The target was NADH-quinone oxidoreductase subunit C from Planctomycetia.

Target sequence: MFSPTFEFSLLEQQLPGGSVRLVEATTGDSWIELKSHALRQACQLLRDHQDCQFNVLSDLTAVDWFSPAGKKPVIADPRFEVVYHLLSLSRRQTLTLKVILPRPGGDELSKDAELPEIPSIADLWLAANWHEREAFDMFGIRFKGHPDLRRILCPEDWEGYPLRKDYEFPLEYHGIRGR

Starting minibinder sequence: GDEDEKEEDKEKRLEKLMEYMPRRLKEVFEEMKEEYVEADKGEYNEGDEIQMELFLYVFEERYGNIFEEIHEKFKDR

Backbone model:
Amino acid sequence: MFSPTFEFSLLEQQLPGGSVRLVEATTGDSWIELKSHALRQACQLLRDHQDCQFNVLSDLTAVDWFSPAGKKPVIADPRFEVVYHLLSLSRRQTLTLKVILPRPGGDELSKDAELPEIPSIADLWLAANWHEREAFDMFGIRFKGHPDLRRILCPEDWEGYPLRKDYEFPLEYHGIRGR
Amino acid sequence: GDEDEKEEDKEKRLEKLMEYMPRRLKEVFEEMKEEYVEADKGEYNEGDEIQMELFLYVFEERYGNIFEEIHEKFKDR
Repeated sequence: MFSPTFEFSLLEQQLPGGSVRLVEATTGDSWIELKSHALRQACQLLRDHQDCQFNVLSDLTAVDWFSPAGKKPVIADPRFEVVYHLLSLSRRQTLTLKVILPRPGGDELSKDAELPEIPSIADLWLAANWHEREAFDMFGIRFKGHPDLRRILCPEDWEGYPLRKDYEFPLEYHGIRGR
Repeated sequence: GDEDEKEEDKEKRLEKLMEYMPRRLKEVFEEMKEEYVEADKGEYNEGDEIQMELFLYVFEERYGNIFEEIHEKFKDR
């Protein structure tokens, strides 16, 4: 079981108070939870600091914690999480970061301006460009500052975000005809 | 009447998506390979090269799983 206490201490010293939290897991690896406004500074430090050098983003995924009707929620407050898996080649260490985003009631016809938003890190790790488009396409999470944020798997004119747990395919009655 | 039209429209949209996404994956794979070539031509670091190679290496499994999840979610609905 791995706990990133050094990385947490470094981030806690450099980031605004209350923006970073160490989450100790009972199974699997522990992770660092970040407020979205601290994400870029945290990532910059983790990538560039001489004692960190997390130079590989091995994965970026979104998780929808919404519980469908009739199911007990796994988490009391439904939310999106964006999960980052980092690797430092020189230190042979991995690190998990999580950012929790609000999950307002999904509307498959809603405009991009109402989507949950998180800063892009596509300028820090090359693969983030592609992962962020995937999360946007599948979950409707906007990545502020991404150089070309558009759907990657769904057709450009597709309505809604198929991996949201409350997505109902294809359901908006008053928009169906004529599209 | 309207119930039949909504069901038919739903089925057509699912078919459109399930036909489109596999073709789109091939295009995405080629776009990623082109970006990898661009990174190799310019100044790049070991991390950039490794993360792109890793992504290309697991590409089919990652997006194949996404396709299966979407299909299973909606095939009987």

All structures and binding outcomes here were predicted in silico, and none was measured.

The first candidate, Arg13→Val in the binder's first helix, was computed to be favorable. Valine kept the arginine's packing against target Trp158 and Phe169 and added Glu172, while binder Lys6 and Lys10 reached target Leu171. A compact nonpolar side chain probably let this target loop settle closer. The edit was carried forward in the running best.

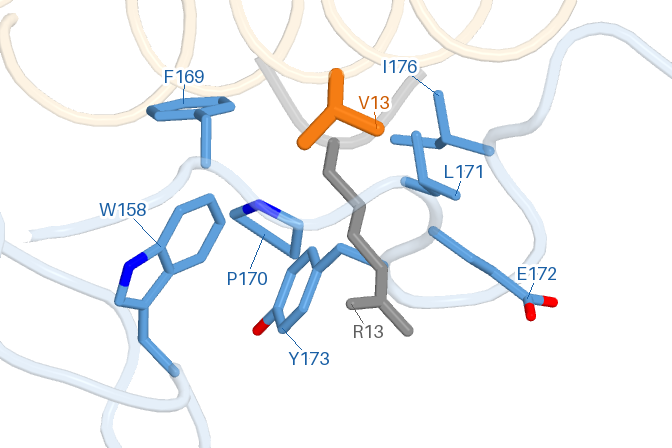
Arg13→Val, with the old side chain gray, the new one orange, and target residues including Trp158, Phe169 and Glu172 blue. Here and below, any dashes link polar atoms that lie close in one sampled model; only those that persist from model to model count as bonds in the text.

Ile66→Val, in the second helix, was computed to be unfavorable and was dropped. Isoleucine had rested against target Glu134, whereas valine touched Met138 and Leu153. The shorter side chain may have filled the space beside Glu134 less well.

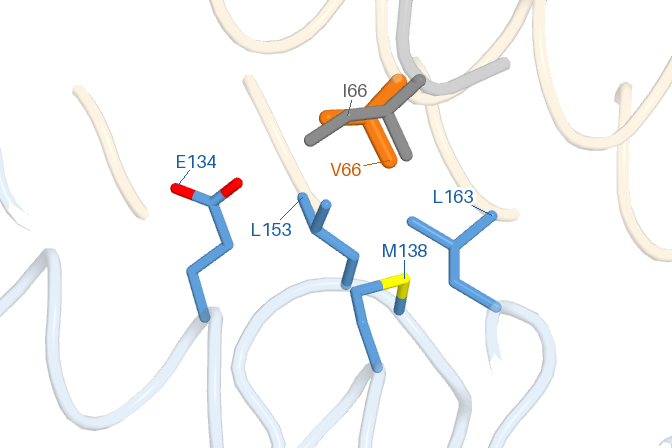
Ile66→Val with target Glu134, Met138 and Leu153.

Val28→Ile + Gln51→Arg + Arg62→Lys + Tyr63→Phe was computed to be unfavorable against the running best. Binder positions 28 and 62 kept their partners, but position 51 left target Trp125 and Ala127 for Val56 and Leu89. Phenylalanine, lacking a hydroxyl, also lost the tyrosine's hydrogen bond to target Glu134. No single edit could be blamed.

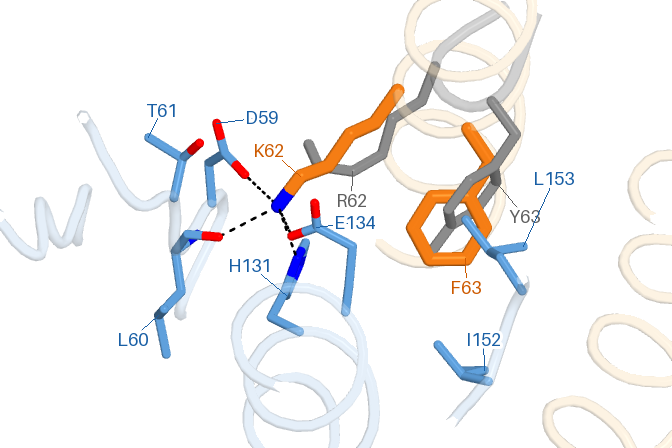
Arg62→Lys + Tyr63→Phe with target Asp59, His131, Glu134 and Leu153.

For Tyr20→His + Met32→Gln + Gln51→Asp + Arg62→Lys, the computed outcome was strongly unfavorable. The binder could not be placed reliably, so its new contacts were unknown. Greater polarity may have suited the surface poorly, since the tyrosine had covered target Cys154 and Pro155, and the methionine had lain on Trp130.

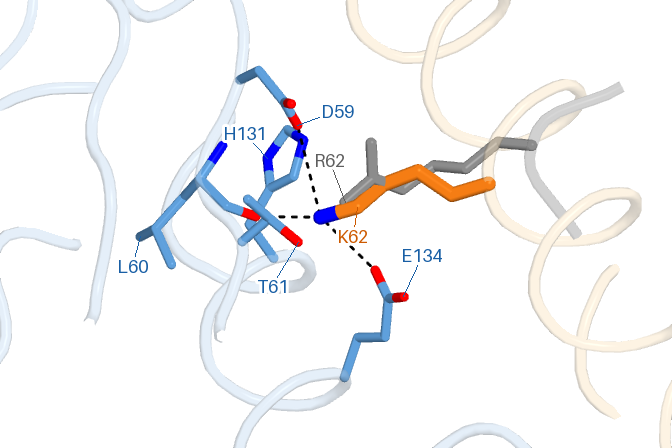
Arg62→Lys with target Asp59, Leu60, His131 and Glu134.

Gln51→Leu alone was computed to be unfavorable. This second-helix position exchanged target Trp125 and Ala127 for Val56, and neighboring binder Met52 lost target Leu126 and Ala127. The polar glutamine may have held this end of the helix in a way leucine could not.

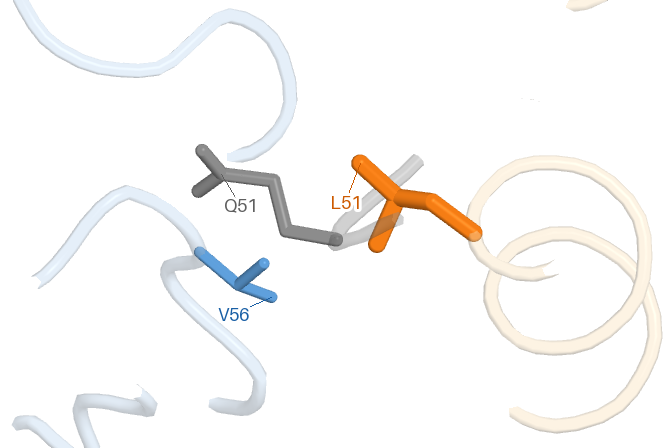
Gln51→Leu with target Val56, the old binder overlaid on the new pose.

Lys10→Arg, in the first helix, was computed to be favorable and joined Val13 in the running best. Lysine had touched only target Leu171. Arginine kept that contact, formed a salt bridge with Glu168, and both packed against Phe169 and hydrogen-bonded to its backbone. Its broad guanidinium group probably engaged more of the loop than a single amine could.

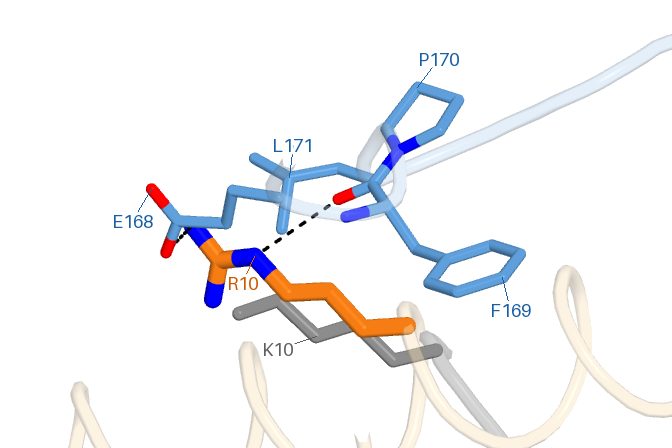
Lys10→Arg with target Glu168, Phe169 and Leu171.

The candidate Val13→Leu + Tyr20→Phe + Phe55→His + Ile70→Ser was computed to be strongly unfavorable. The binder moved, and its Leu13 met target Leu163 and Phe169 while Phe20 took over much of the valine's former site. Serine had no stable partner where isoleucine had covered target Pro162, Leu163 and Phe169, and binder Arg10 lost its salt bridge. The cost probably reflected this whole rearrangement.

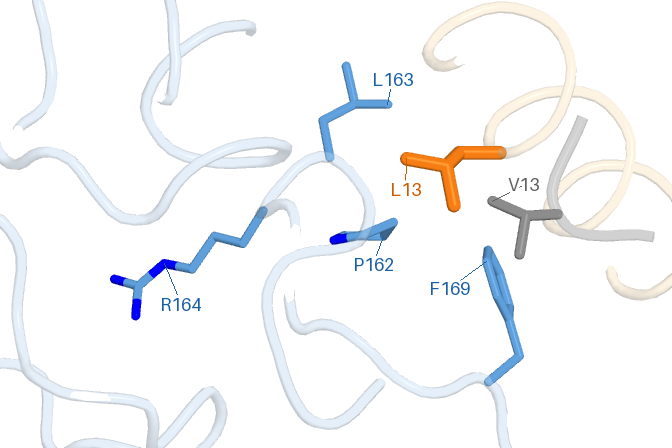
Val13→Leu with target Leu163 and Phe169, the old binder overlaid on the new pose.

On its own, Arg62→Lys in the second helix was computed to be strongly unfavorable. Lysine nevertheless kept the salt bridges to target Asp59 and Glu134 and the hydrogen bonds to His131 and the Leu60 backbone. Its packing moved from His131 to Glu134, and binder Val13 and Met52 lost some contact. These modest differences did not explain so large a drop.

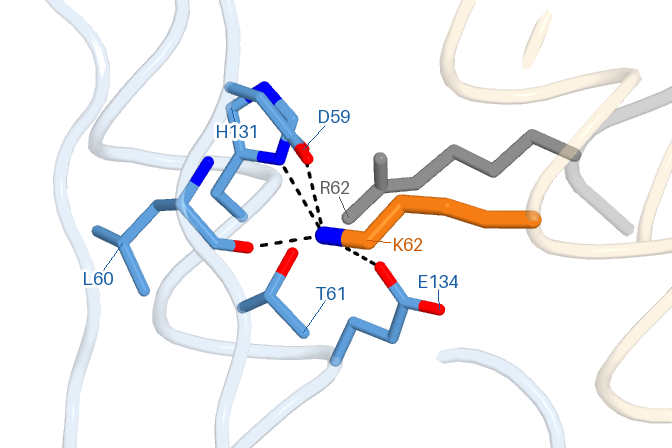
Arg62→Lys among target Asp59, Leu60, His131 and Glu134.

A strongly unfavorable result was computed for Lys16→Glu + Glu31→Ser + Leu54→Val + Phe55→Met, with no dependable model of the complex. Binder Lys16 and Leu54 had only grazed the target, but Glu31 and Phe55 had both lain against target Trp130. Thinner cover over that ring was one possible cause.

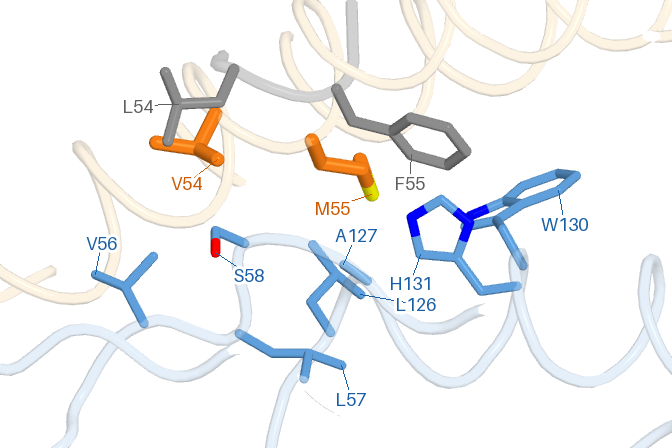
Leu54→Val + Phe55→Met with target Val56, Trp130 and His131.

Arg10→Ile + Gly47→Ile + Met52→Asp + Arg62→Leu was computed to be highly unfavorable, and the binder's placement was uncertain. Nonpolar replacements could not have kept the arginines' salt bridges to target Glu168, Asp59 and Glu134. Aspartate also brought a charge where methionine had met nonpolar target Leu126 and Ala127. Any of these could have contributed.

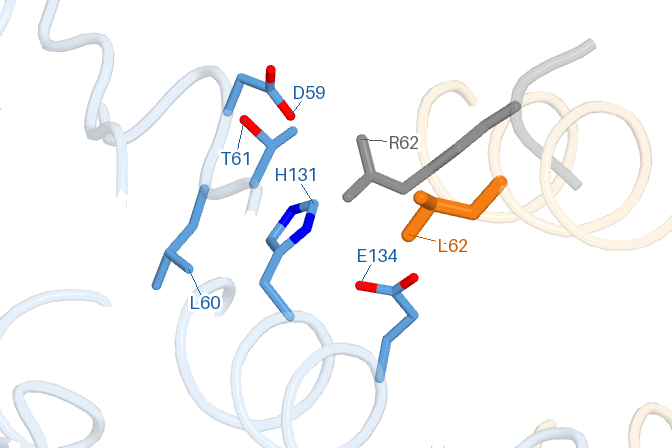
Arg62→Leu with target Asp59, His131 and Glu134.

Leu17→Ile + Tyr20→Leu + Tyr63→Phe + Ile66→Leu was computed to be strongly unfavorable and gave no trustworthy complex. Binder Leu17 and Tyr20 had fitted against target Cys154, Pro155, Trp158 and Phe169, and binder Tyr63 had hydrogen-bonded to target Glu134. Keeping these positions hydrophobic was apparently not enough once their shapes changed and the hydroxyls went.

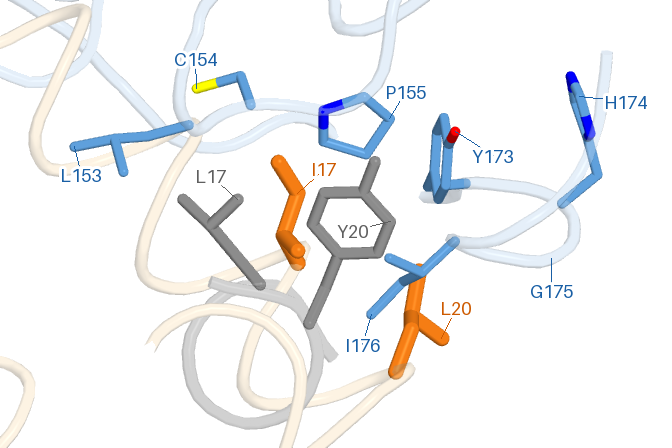
Leu17→Ile + Tyr20→Leu with target Cys154 and Pro155, the variant overlaid on the earlier pose.

The single edit Ile66→Arg was computed to be unfavorable. Arginine added a salt bridge to the existing contact with target Glu134, hydrogen-bonded to Thr61 and reached Leu153 and Leu163. However, binder Tyr63 lost its hydrogen bond to Glu134, and binder Val13 and Met52 lost target Tyr173 and Ala127, respectively. The losses together may have outweighed the gains.

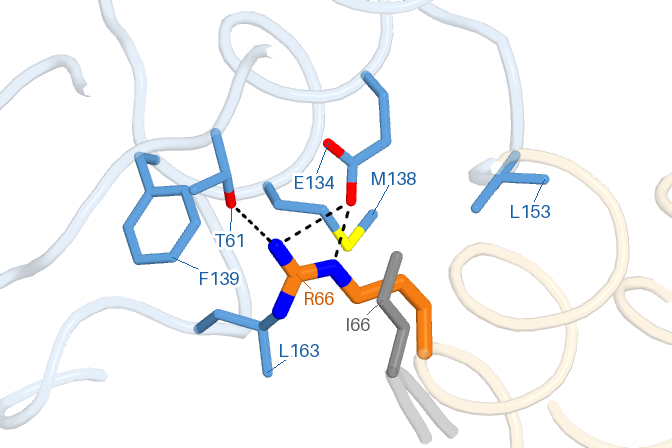
Ile66→Arg with target Thr61, Glu134, Leu153 and Leu163.

With Arg10→Met, the computed effect was strongly unfavorable. The binder shifted, and methionine lay against target Glu134 and Met138 instead of Glu168, Phe169 and Leu171. Binder Lys6 and Asp9 also left Leu171, suggesting that the arginine's polar bonds had tethered the first helix to this loop.

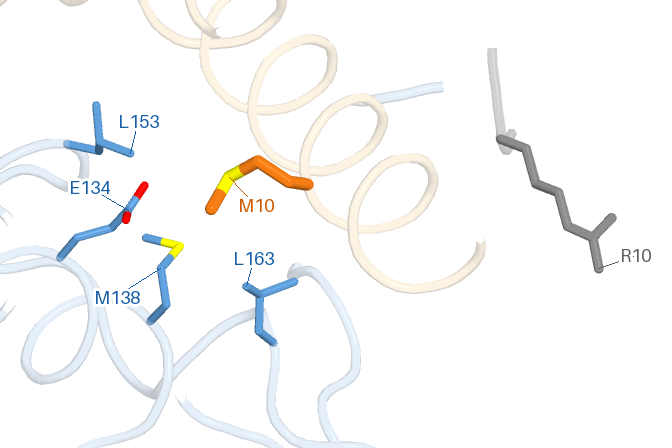
Arg10→Met with target Glu134 and Met138, the old binder overlaid on the new pose.

Leu17→Ala + Met32→Arg + Gln51→Phe + Ile70→Val was computed to be highly unfavorable, and no reliable arrangement emerged. The edits shrank two nonpolar contact residues, put a charge at a position facing target Trp130, and removed the amide that had hydrogen-bonded to the backbone of target Leu126 and Ala127. Their effects could not be separated.

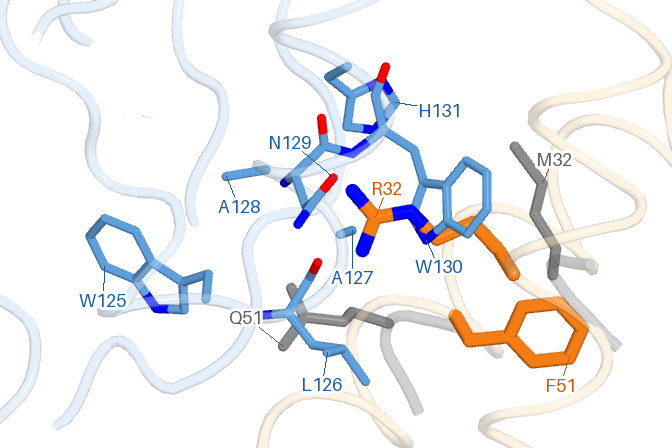
Met32→Arg + Gln51→Phe with target Leu126, Ala127 and Trp130, the variant overlaid on the earlier pose.

For Asp9→Glu + Leu17→Ile + Met32→Phe + Gly47→Leu, the result was computed to be strongly unfavorable. In a shifted pose, phenylalanine still met target Trp130 and the new leucine touched Asn55. Binder Ile17, however, only brushed target Leu153, having left Cys154, Trp158 and Phe169. Binder Glu9 had no lasting partner and Arg10 lost its polar bonds, so a dislodged first helix was the likely cost.

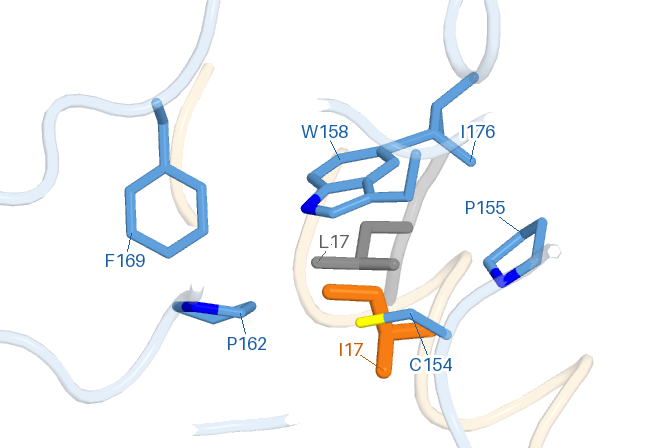
Leu17→Ile with target Cys154, Trp158 and Phe169.

Ile50→Val + Phe55→Leu + Ile66→Arg + His71→Arg was computed to be strongly favorable, and all four second-helix edits entered the running best. Binder Val50 added target Val56 to its contact with Leu89, while Leu55 kept target Trp130 but left His131. Binder Arg66 formed a salt bridge with target Glu134 and lay along Leu153 and Leu163, whereas Arg71 had no stable partner. Because Ile66→Arg alone had been unfavorable, the gain apparently needed at least one companion edit. Smaller side chains at 50 and 55 may have let the helix seat better.

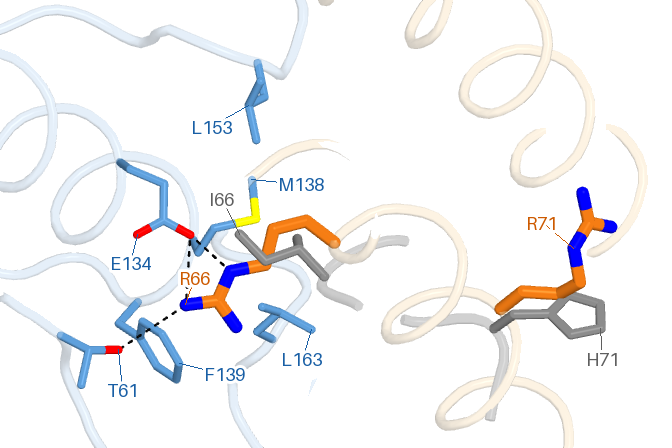
Ile66→Arg + His71→Arg with target Glu134, Leu153 and Leu163.

Lys6→Met, early in the first helix, was computed to be strongly unfavorable. Lysine had lain against target Leu171, whereas methionine met target Val63, and binder Arg10 lost its bonds to target Glu168 and Phe169. The nonpolar side chain may have drawn this end of the helix away from the loop.

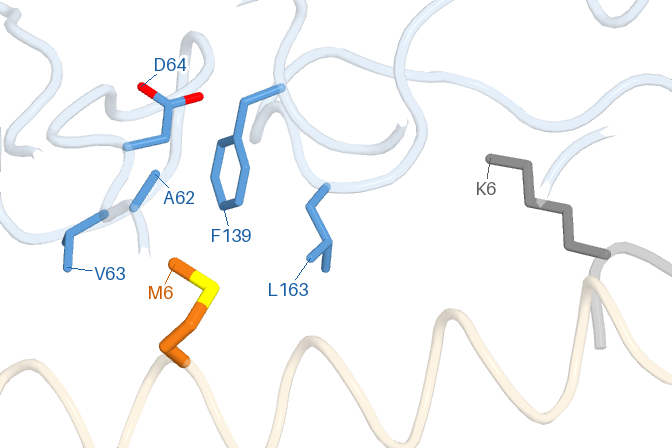
Lys6→Met with target Val63 and Phe139, the old binder overlaid on the new pose.

Arg23→Glu was computed to be strongly unfavorable. Neither side chain at this first-helix position touched the target consistently, although binder Arg10, Val13 and Arg24 each lost some packing. The charge reversal may have acted indirectly, but the contacts left the large drop unexplained.

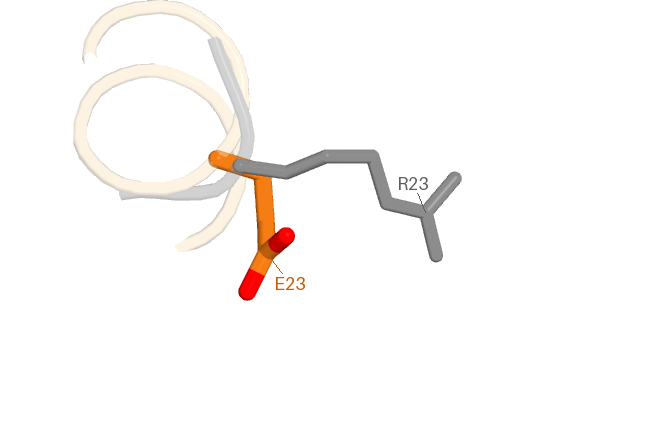
Arg23→Glu, with no target residue near enough to be drawn.

The best design overall carried Lys10→Arg + Arg13→Val + Ile50→Val + Phe55→Leu + Ile66→Arg + His71→Arg. It was computed to be far more favorable than the start, with a confidently predicted interface.

Final sequence: GDEDEKEEDREKVLEKLMEYMPRRLKEVFEEMKEEYVEADKGEYNEGDEVQMELLLYVFEERYGNRFEEIREKFKDR

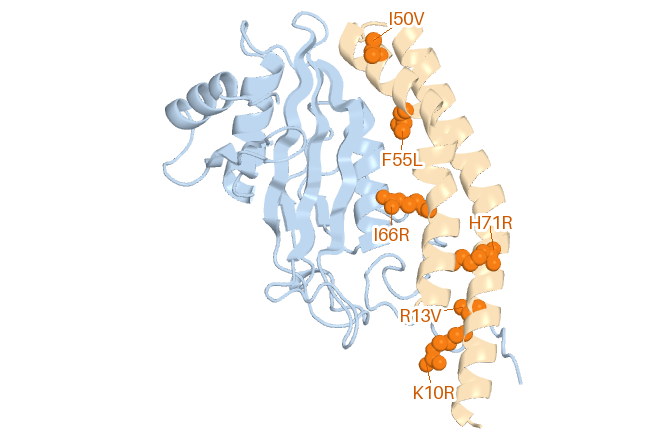
The final complex, with the target pale blue, the binder pale orange, and side chains that differ from the start as orange spheres.

Overall, the predictions favored a first helix held against the target loop from Glu168 to Tyr173. On the binder, that meant lysine at 6, arginine at 10 for a salt bridge and backbone hydrogen bond, and compact valine at 13. Binder Leu17 and Tyr20 covered the nonpolar patch around target Cys154 and Trp158, though neither was tested alone.

On the second helix, the predictions favored glutamine at 51 against the backbone of target Leu126 and Ala127, and arginine specifically at 62 between target Asp59 and Glu134. Nonpolar binder Val28, Met32, Met52 and Leu55 surrounded target Trp130. Arginine at 66 was favored only alongside the edits at 50, 55 and 71. The predictions argued against methionine at 6 or 10, glutamate at 23, leucine at 51, lysine at 62 and valine at 66, so even conservative replacements could weaken predicted binding.